User: What surface does this nanobody cover on its target, a DUF6922 domain-containing protein from Ignavibacteria?

Target sequence: MNKLSEKQKKYFWDCNFDELNFEDHKKFILIRLLTFADFEGIKFILKNYSAKEVNDYINSKGAMTLTHNNLCFWQKLTKYDELWEK

Starting nanobody: QVQLQESGGGLVQAGGSLRLSCAASGTLYNVLADGWYRQAPGKEREFVAAITLFGTTRYADSVKGRFTISRDNAKNTVYLQMNSLKPEDTAVYYCAVLSYRSGGNSLPPYWGQGTQVTVSS

Predicted starting complex, target first:
């Protein structure tokens, strides 16, 4: 089942959005959405990813790929267990 | 500037009910969750209930089945219905709102000033 909808198309302007599938490209999609940190992207992540999945990325590669402020934001957000649907 | 105001606290006998309200004034951006916390004298502030932007509710074990959190988005108000109150529920109750504003990268919870709930035997 593809959880991506037209609401996420703006994040993938540099590739073929119609060929993206959430189950097949889950990590790529996460990495892209983490960098934008706008409200639609945040909602998608909170609904479809676990705090652990996000923590694993930000503790491994996030310090090198995210801005300092963006990294701090996700670090704080992953500590609010109640926010994450998964 | 956002300000949260709790209301509905007071003195009630054990077994009774109270309904707390938390109204927000000012501009809230992109609310991620609303919550209620409580603090009894000499104890740390503890989680009571939360409602997420998806409408999912969460409760502390000590209040499950007795308390219900809800939100009226049109009024920017969150409620805590407290039934079957016990003396152990005596505390100052605080509402909290987790609000995100892009560009600022800040994620501070906004806190209310608290409302006293006292449950007598």
């Amino acid at each position: 089942m593809n959880k991506l909808s037209e609401k996420q198309k703006k994040y993938f302007w540099d590739c073929n959005f119609d060929e993206l599938n959430f189950e097949d490209h889950k990590k790529f999609i996460l990495i892209r959405l983490l960098t934008f940190a706008d409200f639609e992207g945040i909602k998608f992540i909170l609904k479809n990813y676990s705090a652990k999945e996000v923590n694993d990325y930000i503790n491994s590669k996030g310090a090198m790929t995210l801005t300092h402020n963006n990294l701090c934001f996700w670090q704080k957000l992953t500590k609010y267990d109640e926010l994450w649907e998964k | 500037q956002v300000q949260l105001q709790e209301s509905g606290g007071g003195l009630v006998q054990a077994g009774g009910s109270l309904r707390l309200s938390c109204a927000a004034s000012g501009t809230l951006y992109n609310v991620l969750a609303d919550g209620w916390y409580r603090q009894a004298p000499g104890k740390e502030r503890e989680f009571v209930a939360a409602i997420t932007l998806f409408g999912t509710t969460r409760y502390a074990d000590s209040v499950k089945g007795r308390f219900t959190i809800s939100r009226d988005n049109a009024k920017n108000t969150v409620y805590l219905q407290m039934n079957s109150l016990k003396p152990e529920d005596t505390a100052v109750y605080y509402c909290a709102v987790l609000s995100y504003r892009s560009g600022g990268n800040s994620l501070p919870p906004y806190w209310g000033q608290g409302t006293q709930v006292t449950v007598s035997s």

Reply: It covers a mostly helical patch of the target: nonpolar F39, I42, L46, F73, L77 and L83, along with basic K43 and K47 and acidic E82 and E85. Numbering runs sequentially along each chain rather than by an antibody scheme. All structures here are computed models, and the binding outcomes are predictions drawn from them.

User: Taking the start as the baseline, how would N30->A + F54->M change the interaction?

Reply: It is predicted to weaken it. Binder N30 in CDR1 rests on target F39, and F54 in CDR2 on target K43, L46, K47 and E85. The variant has no reliable pose, and the two effects cannot be separated.

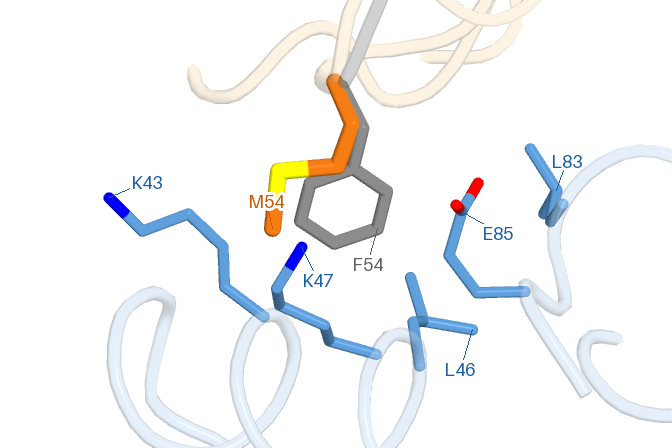
F54->M laid onto the earlier pose near target K43, L46, K47 and E85, with the old side chain gray, the new one orange and target residues blue. Here and below, any dashes link polar atoms that lie close in one sampled model; the text goes by what most predictions agree on, which may be fewer bonds.

User: What is the net effect of F54->K alone?

Reply: A predicted loss, again without a dependable pose. Lysine probably suits this site poorly, replacing a flat ring with a positive charge beside two target lysines.

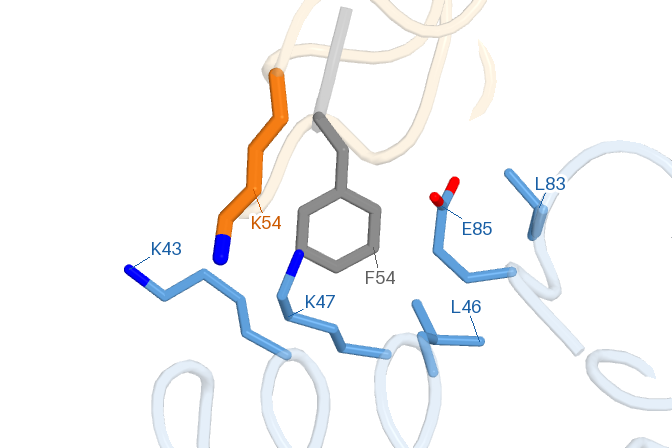
F54->K laid onto the earlier pose near target K43, L46, K47 and E85.

User: If we make T52->N, do we lose affinity?

Reply: No, the prediction is a gain. This CDR2 threonine only grazes the target, whereas asparagine hydrogen-bonds to target E85 and the backbone of E82. Binder R58 gives up its own bond to that backbone, but the amide's longer reach appears to outweigh this. The change joins the baseline.

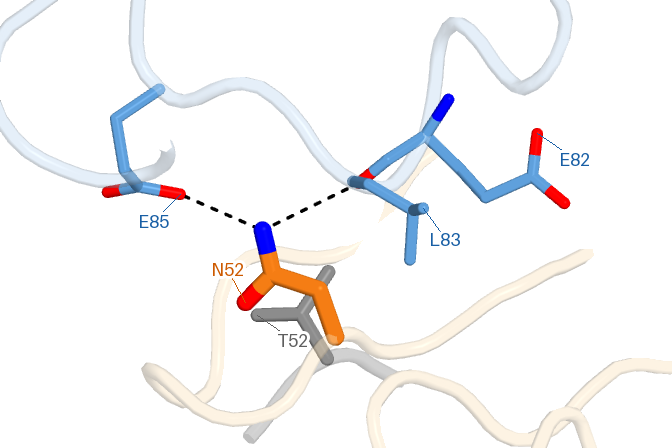
T52->N with target E82, L83 and E85.

User: What's the likely effect of L53->F?

Reply: A large predicted loss. The CDR2 leucine lies against target F39 and K43. With phenylalanine the model cannot settle on a pose, perhaps because the rigid ring fits badly.

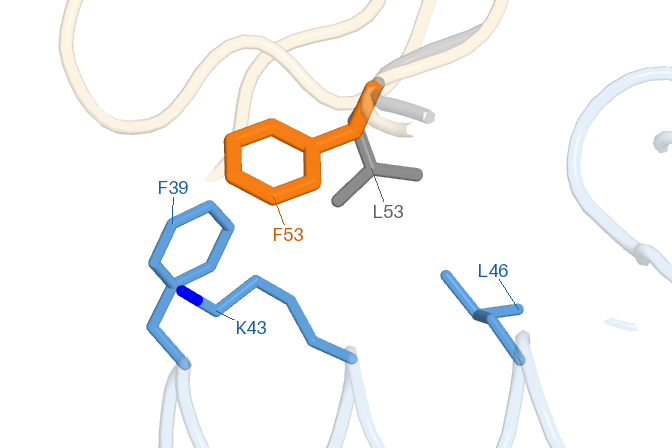
L53->F with target F39, K43 and L46.

User: How would F54->K + T56->G affect the interaction?

Reply: It is expected to weaken it greatly. The pair removes both the ring lying on target L46 and the CDR2 hydroxyl that bonds to target E85. No trustworthy placement emerges.

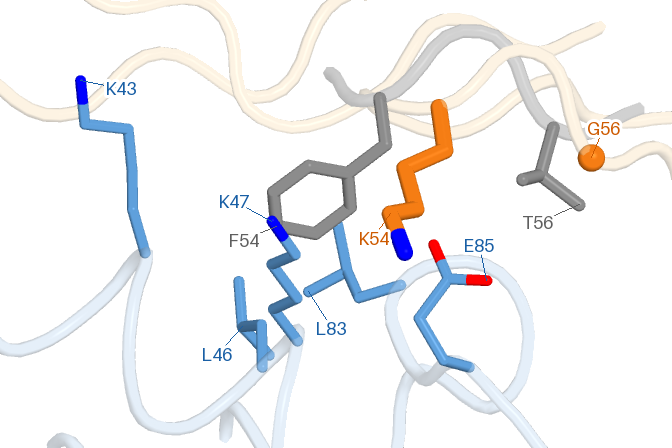
F54->K + T56->G with target K43, L46, K47 and E85.

User: What is the net result of Y100->F?

Reply: Essentially no change in predicted binding. This CDR3 residue loses its hydrogen bond to the backbone of target A37 but still sits on I42 and F73, suggesting that the ring matters more than the hydroxyl. The baseline keeps tyrosine.

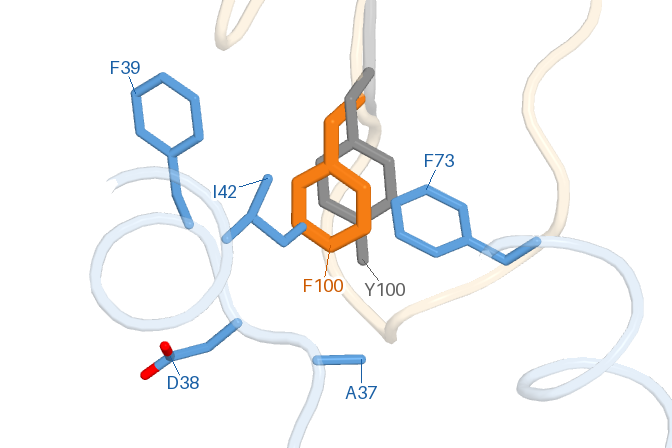
Y100->F with target A37, F39, I42 and F73.

User: Does G104->R + N105->V cost affinity?

Reply: No, predicted affinity holds about level. In CDR3, neither residue at 104 makes steady contact, while 105 goes from brushing target N69 to lying against F73. Binder Y100 also picks up target F39. The extra packing brings no clear benefit, and the pair is not kept.

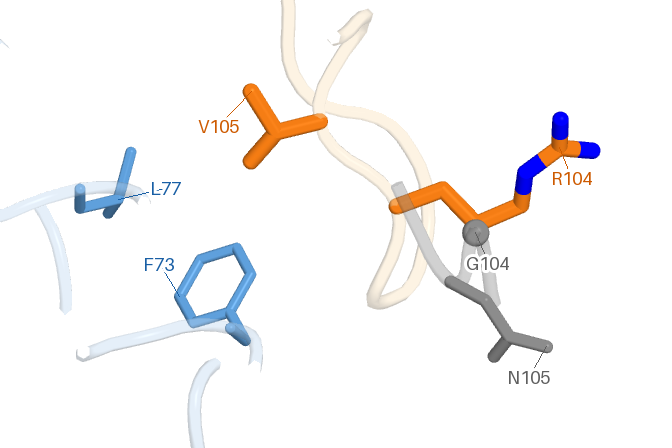
G104->R + N105->V near target F73 and L77, with the old binder laid onto the new pose.

User: What should we expect from Y100->N + S106->G?

Reply: A predicted loss, with the pose left uncertain. Binder S106 only skims target K76, so removing the ring from target I42 and F73 is the likelier cause, though glycine could also loosen CDR3.

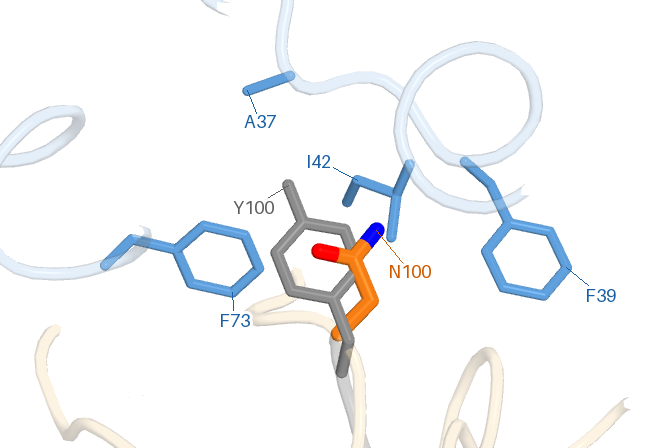
Y100->N with target A37, F39, I42 and F73.

User: How would T56->M + P109->F alter the interaction?

Reply: It is predicted to weaken it sharply. Methionine cannot reproduce threonine's bond to target E85, and phenylalanine adds bulk where the CDR3 proline just reaches target Y80. With no convincing pose, either could be responsible.

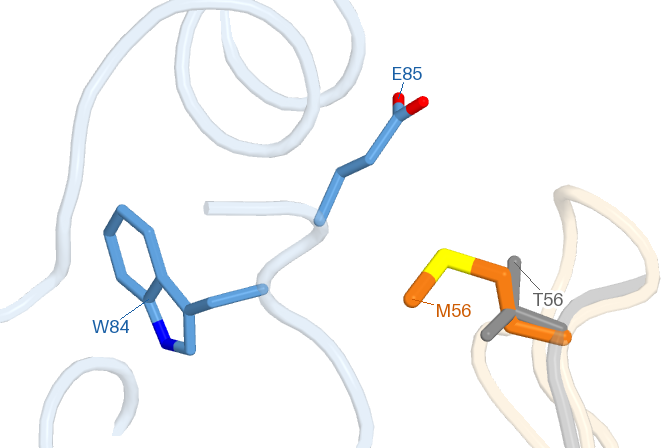
T56->M with target W84 and E85.

User: On balance, what does A33->S + R58->K do?

Reply: It gives a large predicted gain. In CDR2, arginine bonds to the backbone of target D81 and W84; lysine instead forms a salt bridge with D81, still leaning on E82. In CDR1, serine, like alanine, only lightly touches target E82 and L83 in this model. The charge pairing is a plausible explanation, but neither change is isolated. Both enter the baseline.

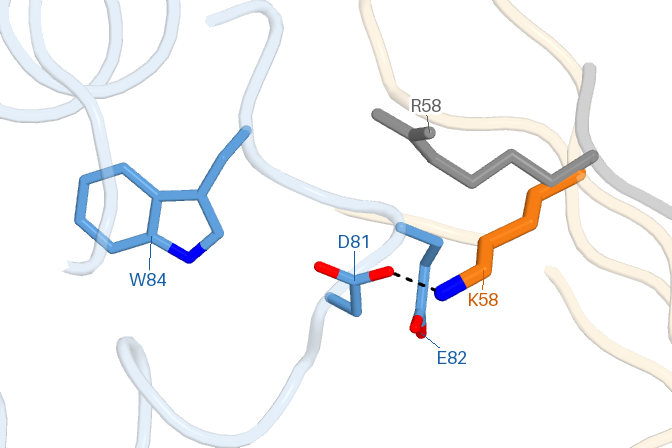
R58->K with target D81, E82 and W84.

User: Do we lose affinity with F54->W + L98->I?

Reply: Yes, predicted affinity falls. Tryptophan keeps target L46, K47 and E85 but loses K43, while position 98 in CDR3 stays on target Y80 and L83. Binder L32 and Y37 gain contacts, but L53 leaves target F39 and the K58 salt bridge disappears. The new shapes may shift how the binder sits.

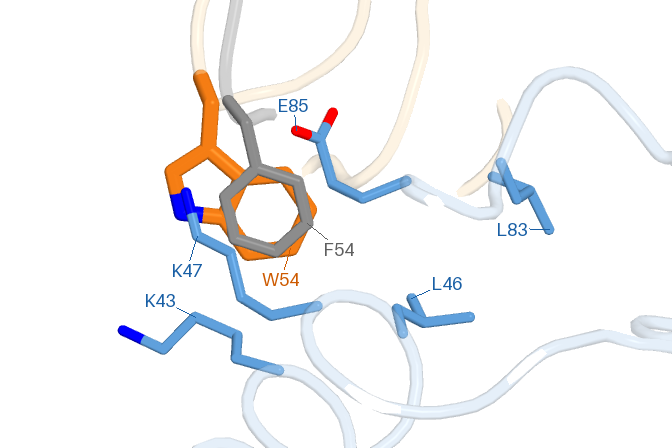
F54->W with target K43, L46, K47 and E85.

User: What's the likely effect of T56->G + Y100->F?

Reply: Likely a loss in binding. The hydrogen bonds to target E85 and A37 go with the two hydroxyls. Binder N52 switches from E85's side chain to its backbone, F54 loses E85, and the K58 salt bridge breaks. Since Y100->F alone is neutral on an earlier baseline, suspicion falls on the glycine.

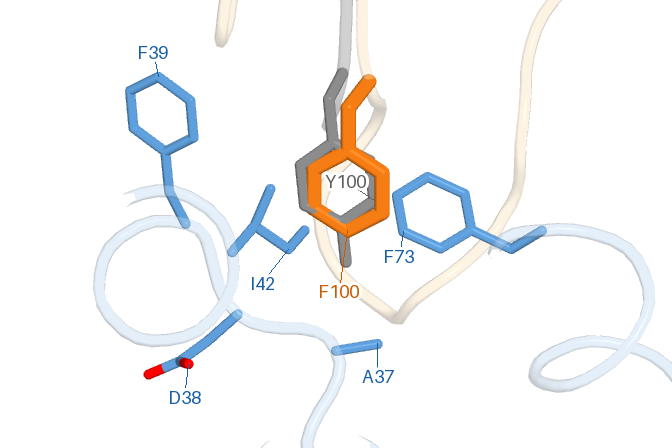
Y100->F with target A37, D38, I42 and F73.

User: How would P109->Q change the interaction?

Reply: It is predicted to strengthen it, and it becomes part of the baseline. Glutamine, like proline, hardly touches target Y80. Elsewhere, binder N105 settles on target F73 and L53 leaves F39. Direct contacts don't explain the gain, though removing proline might let CDR3 adjust.

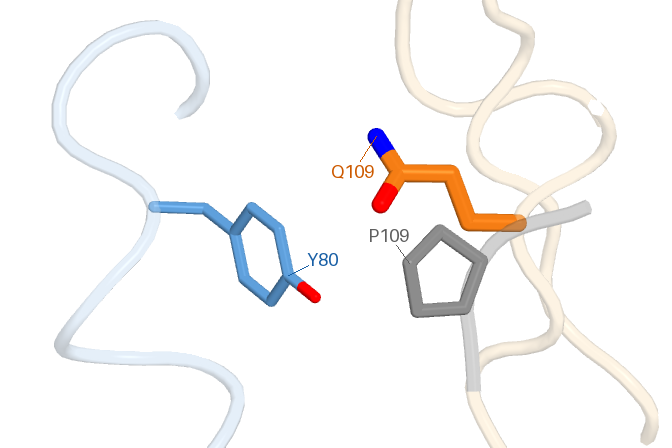
P109->Q with target Y80.

User: What is the net effect of L53->F on this baseline?

Reply: A large computed loss. The ring keeps target K43 and adds L46, but binder F54 loses K43 and L107 loses target K76. It seems to win contact at the expense of other residues.

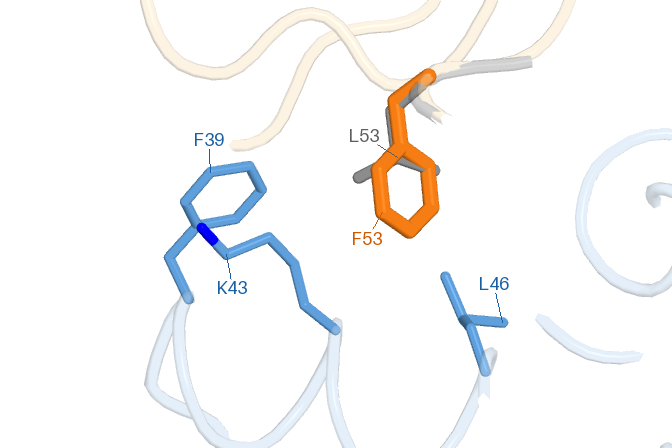
L53->F with target F39, K43 and L46.

User: With F54->K + G104->R, do we give up affinity?

Reply: Yes, a great deal, by prediction. The ring's packing gives way to a positive charge near target K47, and binder L53 loses target K43. The arginine merely brushes target N69.

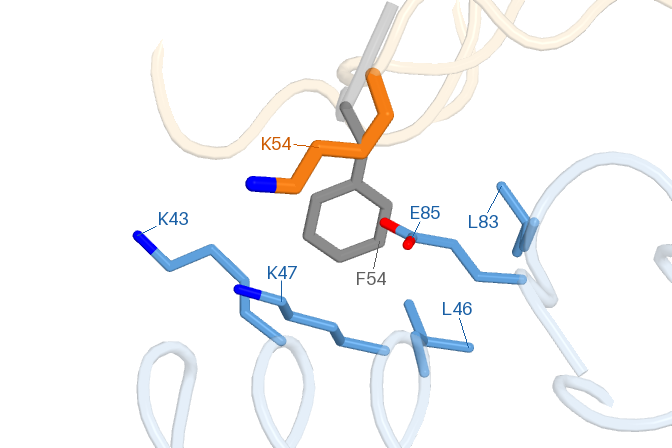
F54->K with target K43, L46, K47 and E85.

User: What is F54->K likely to do by itself here?

Reply: Cause a large predicted loss, even without the arginine. Lysine forms a salt bridge with target E85 but remains near K47 and no longer covers K43 or L46. The bridge apparently cannot offset the repulsion and lost packing.

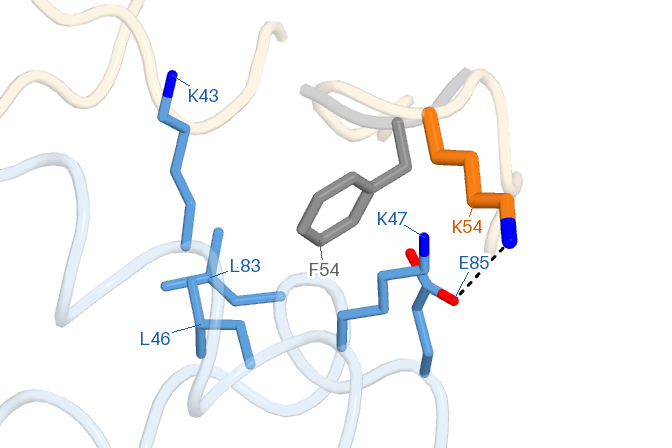
F54->K with target K43, L46, K47 and E85.

User: How would L53->F + F54->K affect things?

Reply: Modelled binding weakens greatly. Both positions leave their usual site: phenylalanine lands on target D14, C15 and N16, and lysine finds no steady partner. Binder K58 also loses target E82, suggesting a displaced binder.

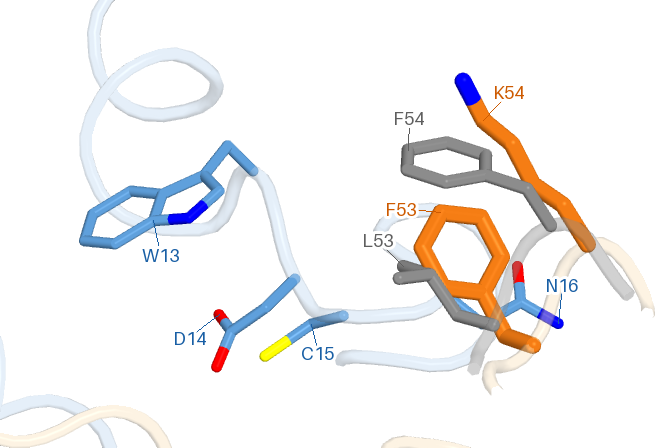
L53->F + F54->K near target W13, D14, C15 and N16, with the old binder laid onto the new pose.

User: What is the net effect of N52->Y?

Reply: A steep predicted loss. Tyrosine rests on target E82 but makes neither of asparagine's hydrogen bonds. Binder S33 loses a bond to E82 that it makes in the current baseline, A50 comes off E82, and L98 off target L83. The site seems too tight for a ring.

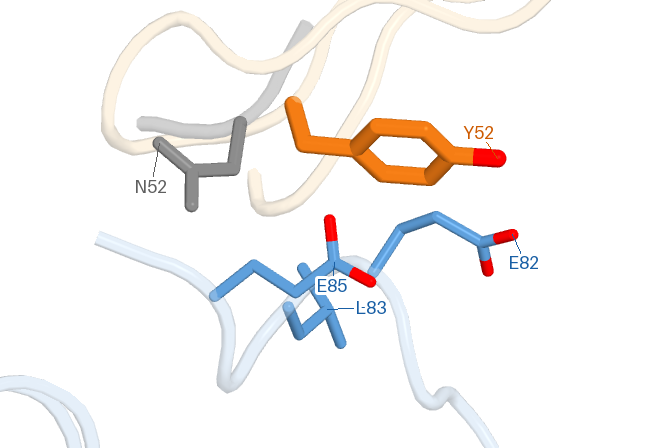
N52->Y with target E82, L83 and E85.

User: If we make L32->W, do we lose affinity?

Reply: Yes, predicted affinity drops sharply. Tryptophan retains the CDR1 leucine's contacts with target F39 and L83 and adds I42 and L46. Those contacts don't explain the loss, although crowding is possible.

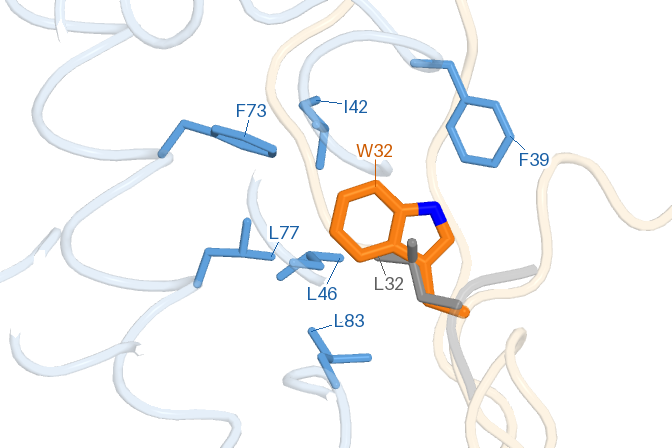
L32->W with target F39, I42, L46 and L83.

User: Which design comes out best overall?

Reply: The one carrying A33->S + T52->N + R58->K + P109->Q, with a confidently modelled interface and much stronger predicted binding than the start.

Final nanobody: QVQLQESGGGLVQAGGSLRLSCAASGTLYNVLSDGWYRQAPGKEREFVAAINLFGTTKYADSVKGRFTISRDNAKNTVYLQMNSLKPEDTAVYYCAVLSYRSGGNSLPQYWGQGTQVTVSS

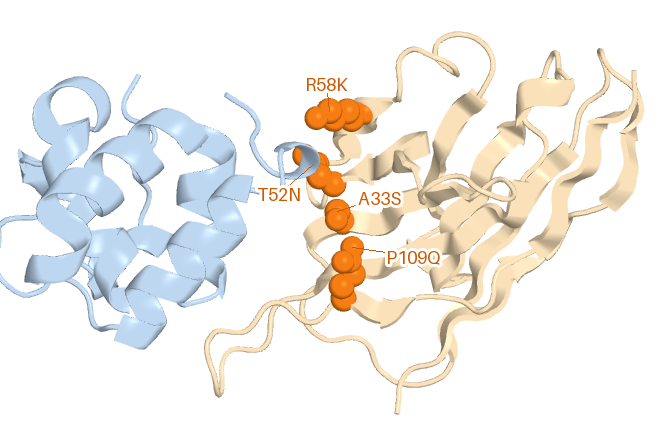
The whole final complex, with the target pale blue, the binder pale orange and side chains that differ from the start as orange spheres.

User: So what does this target want from a binder?

Reply: At the target's acidic edge, the predictions favor compact polar groups and a matching charge: binder N52 bonding to E82 and E85, S33 to E82 and T56 to E85, with K58 pairing with D81. Of these, only N52 is tested in isolation.

Across the nonpolar surface, they favor leucine at binder 32 and 53, phenylalanine at 54 against target L46 and the flanking lysines, and an aromatic ring at 100 over target I42 and F73. Binder L98 and L107 complete the cover on target L83 and L77, and glutamine is preferred to proline at 109.

They disfavor positive charge at binder 54, bulky rings at 32, 52 and 53, and probably removing the hydroxyl at 56. Here, touching more of the target does not by itself improve predicted binding.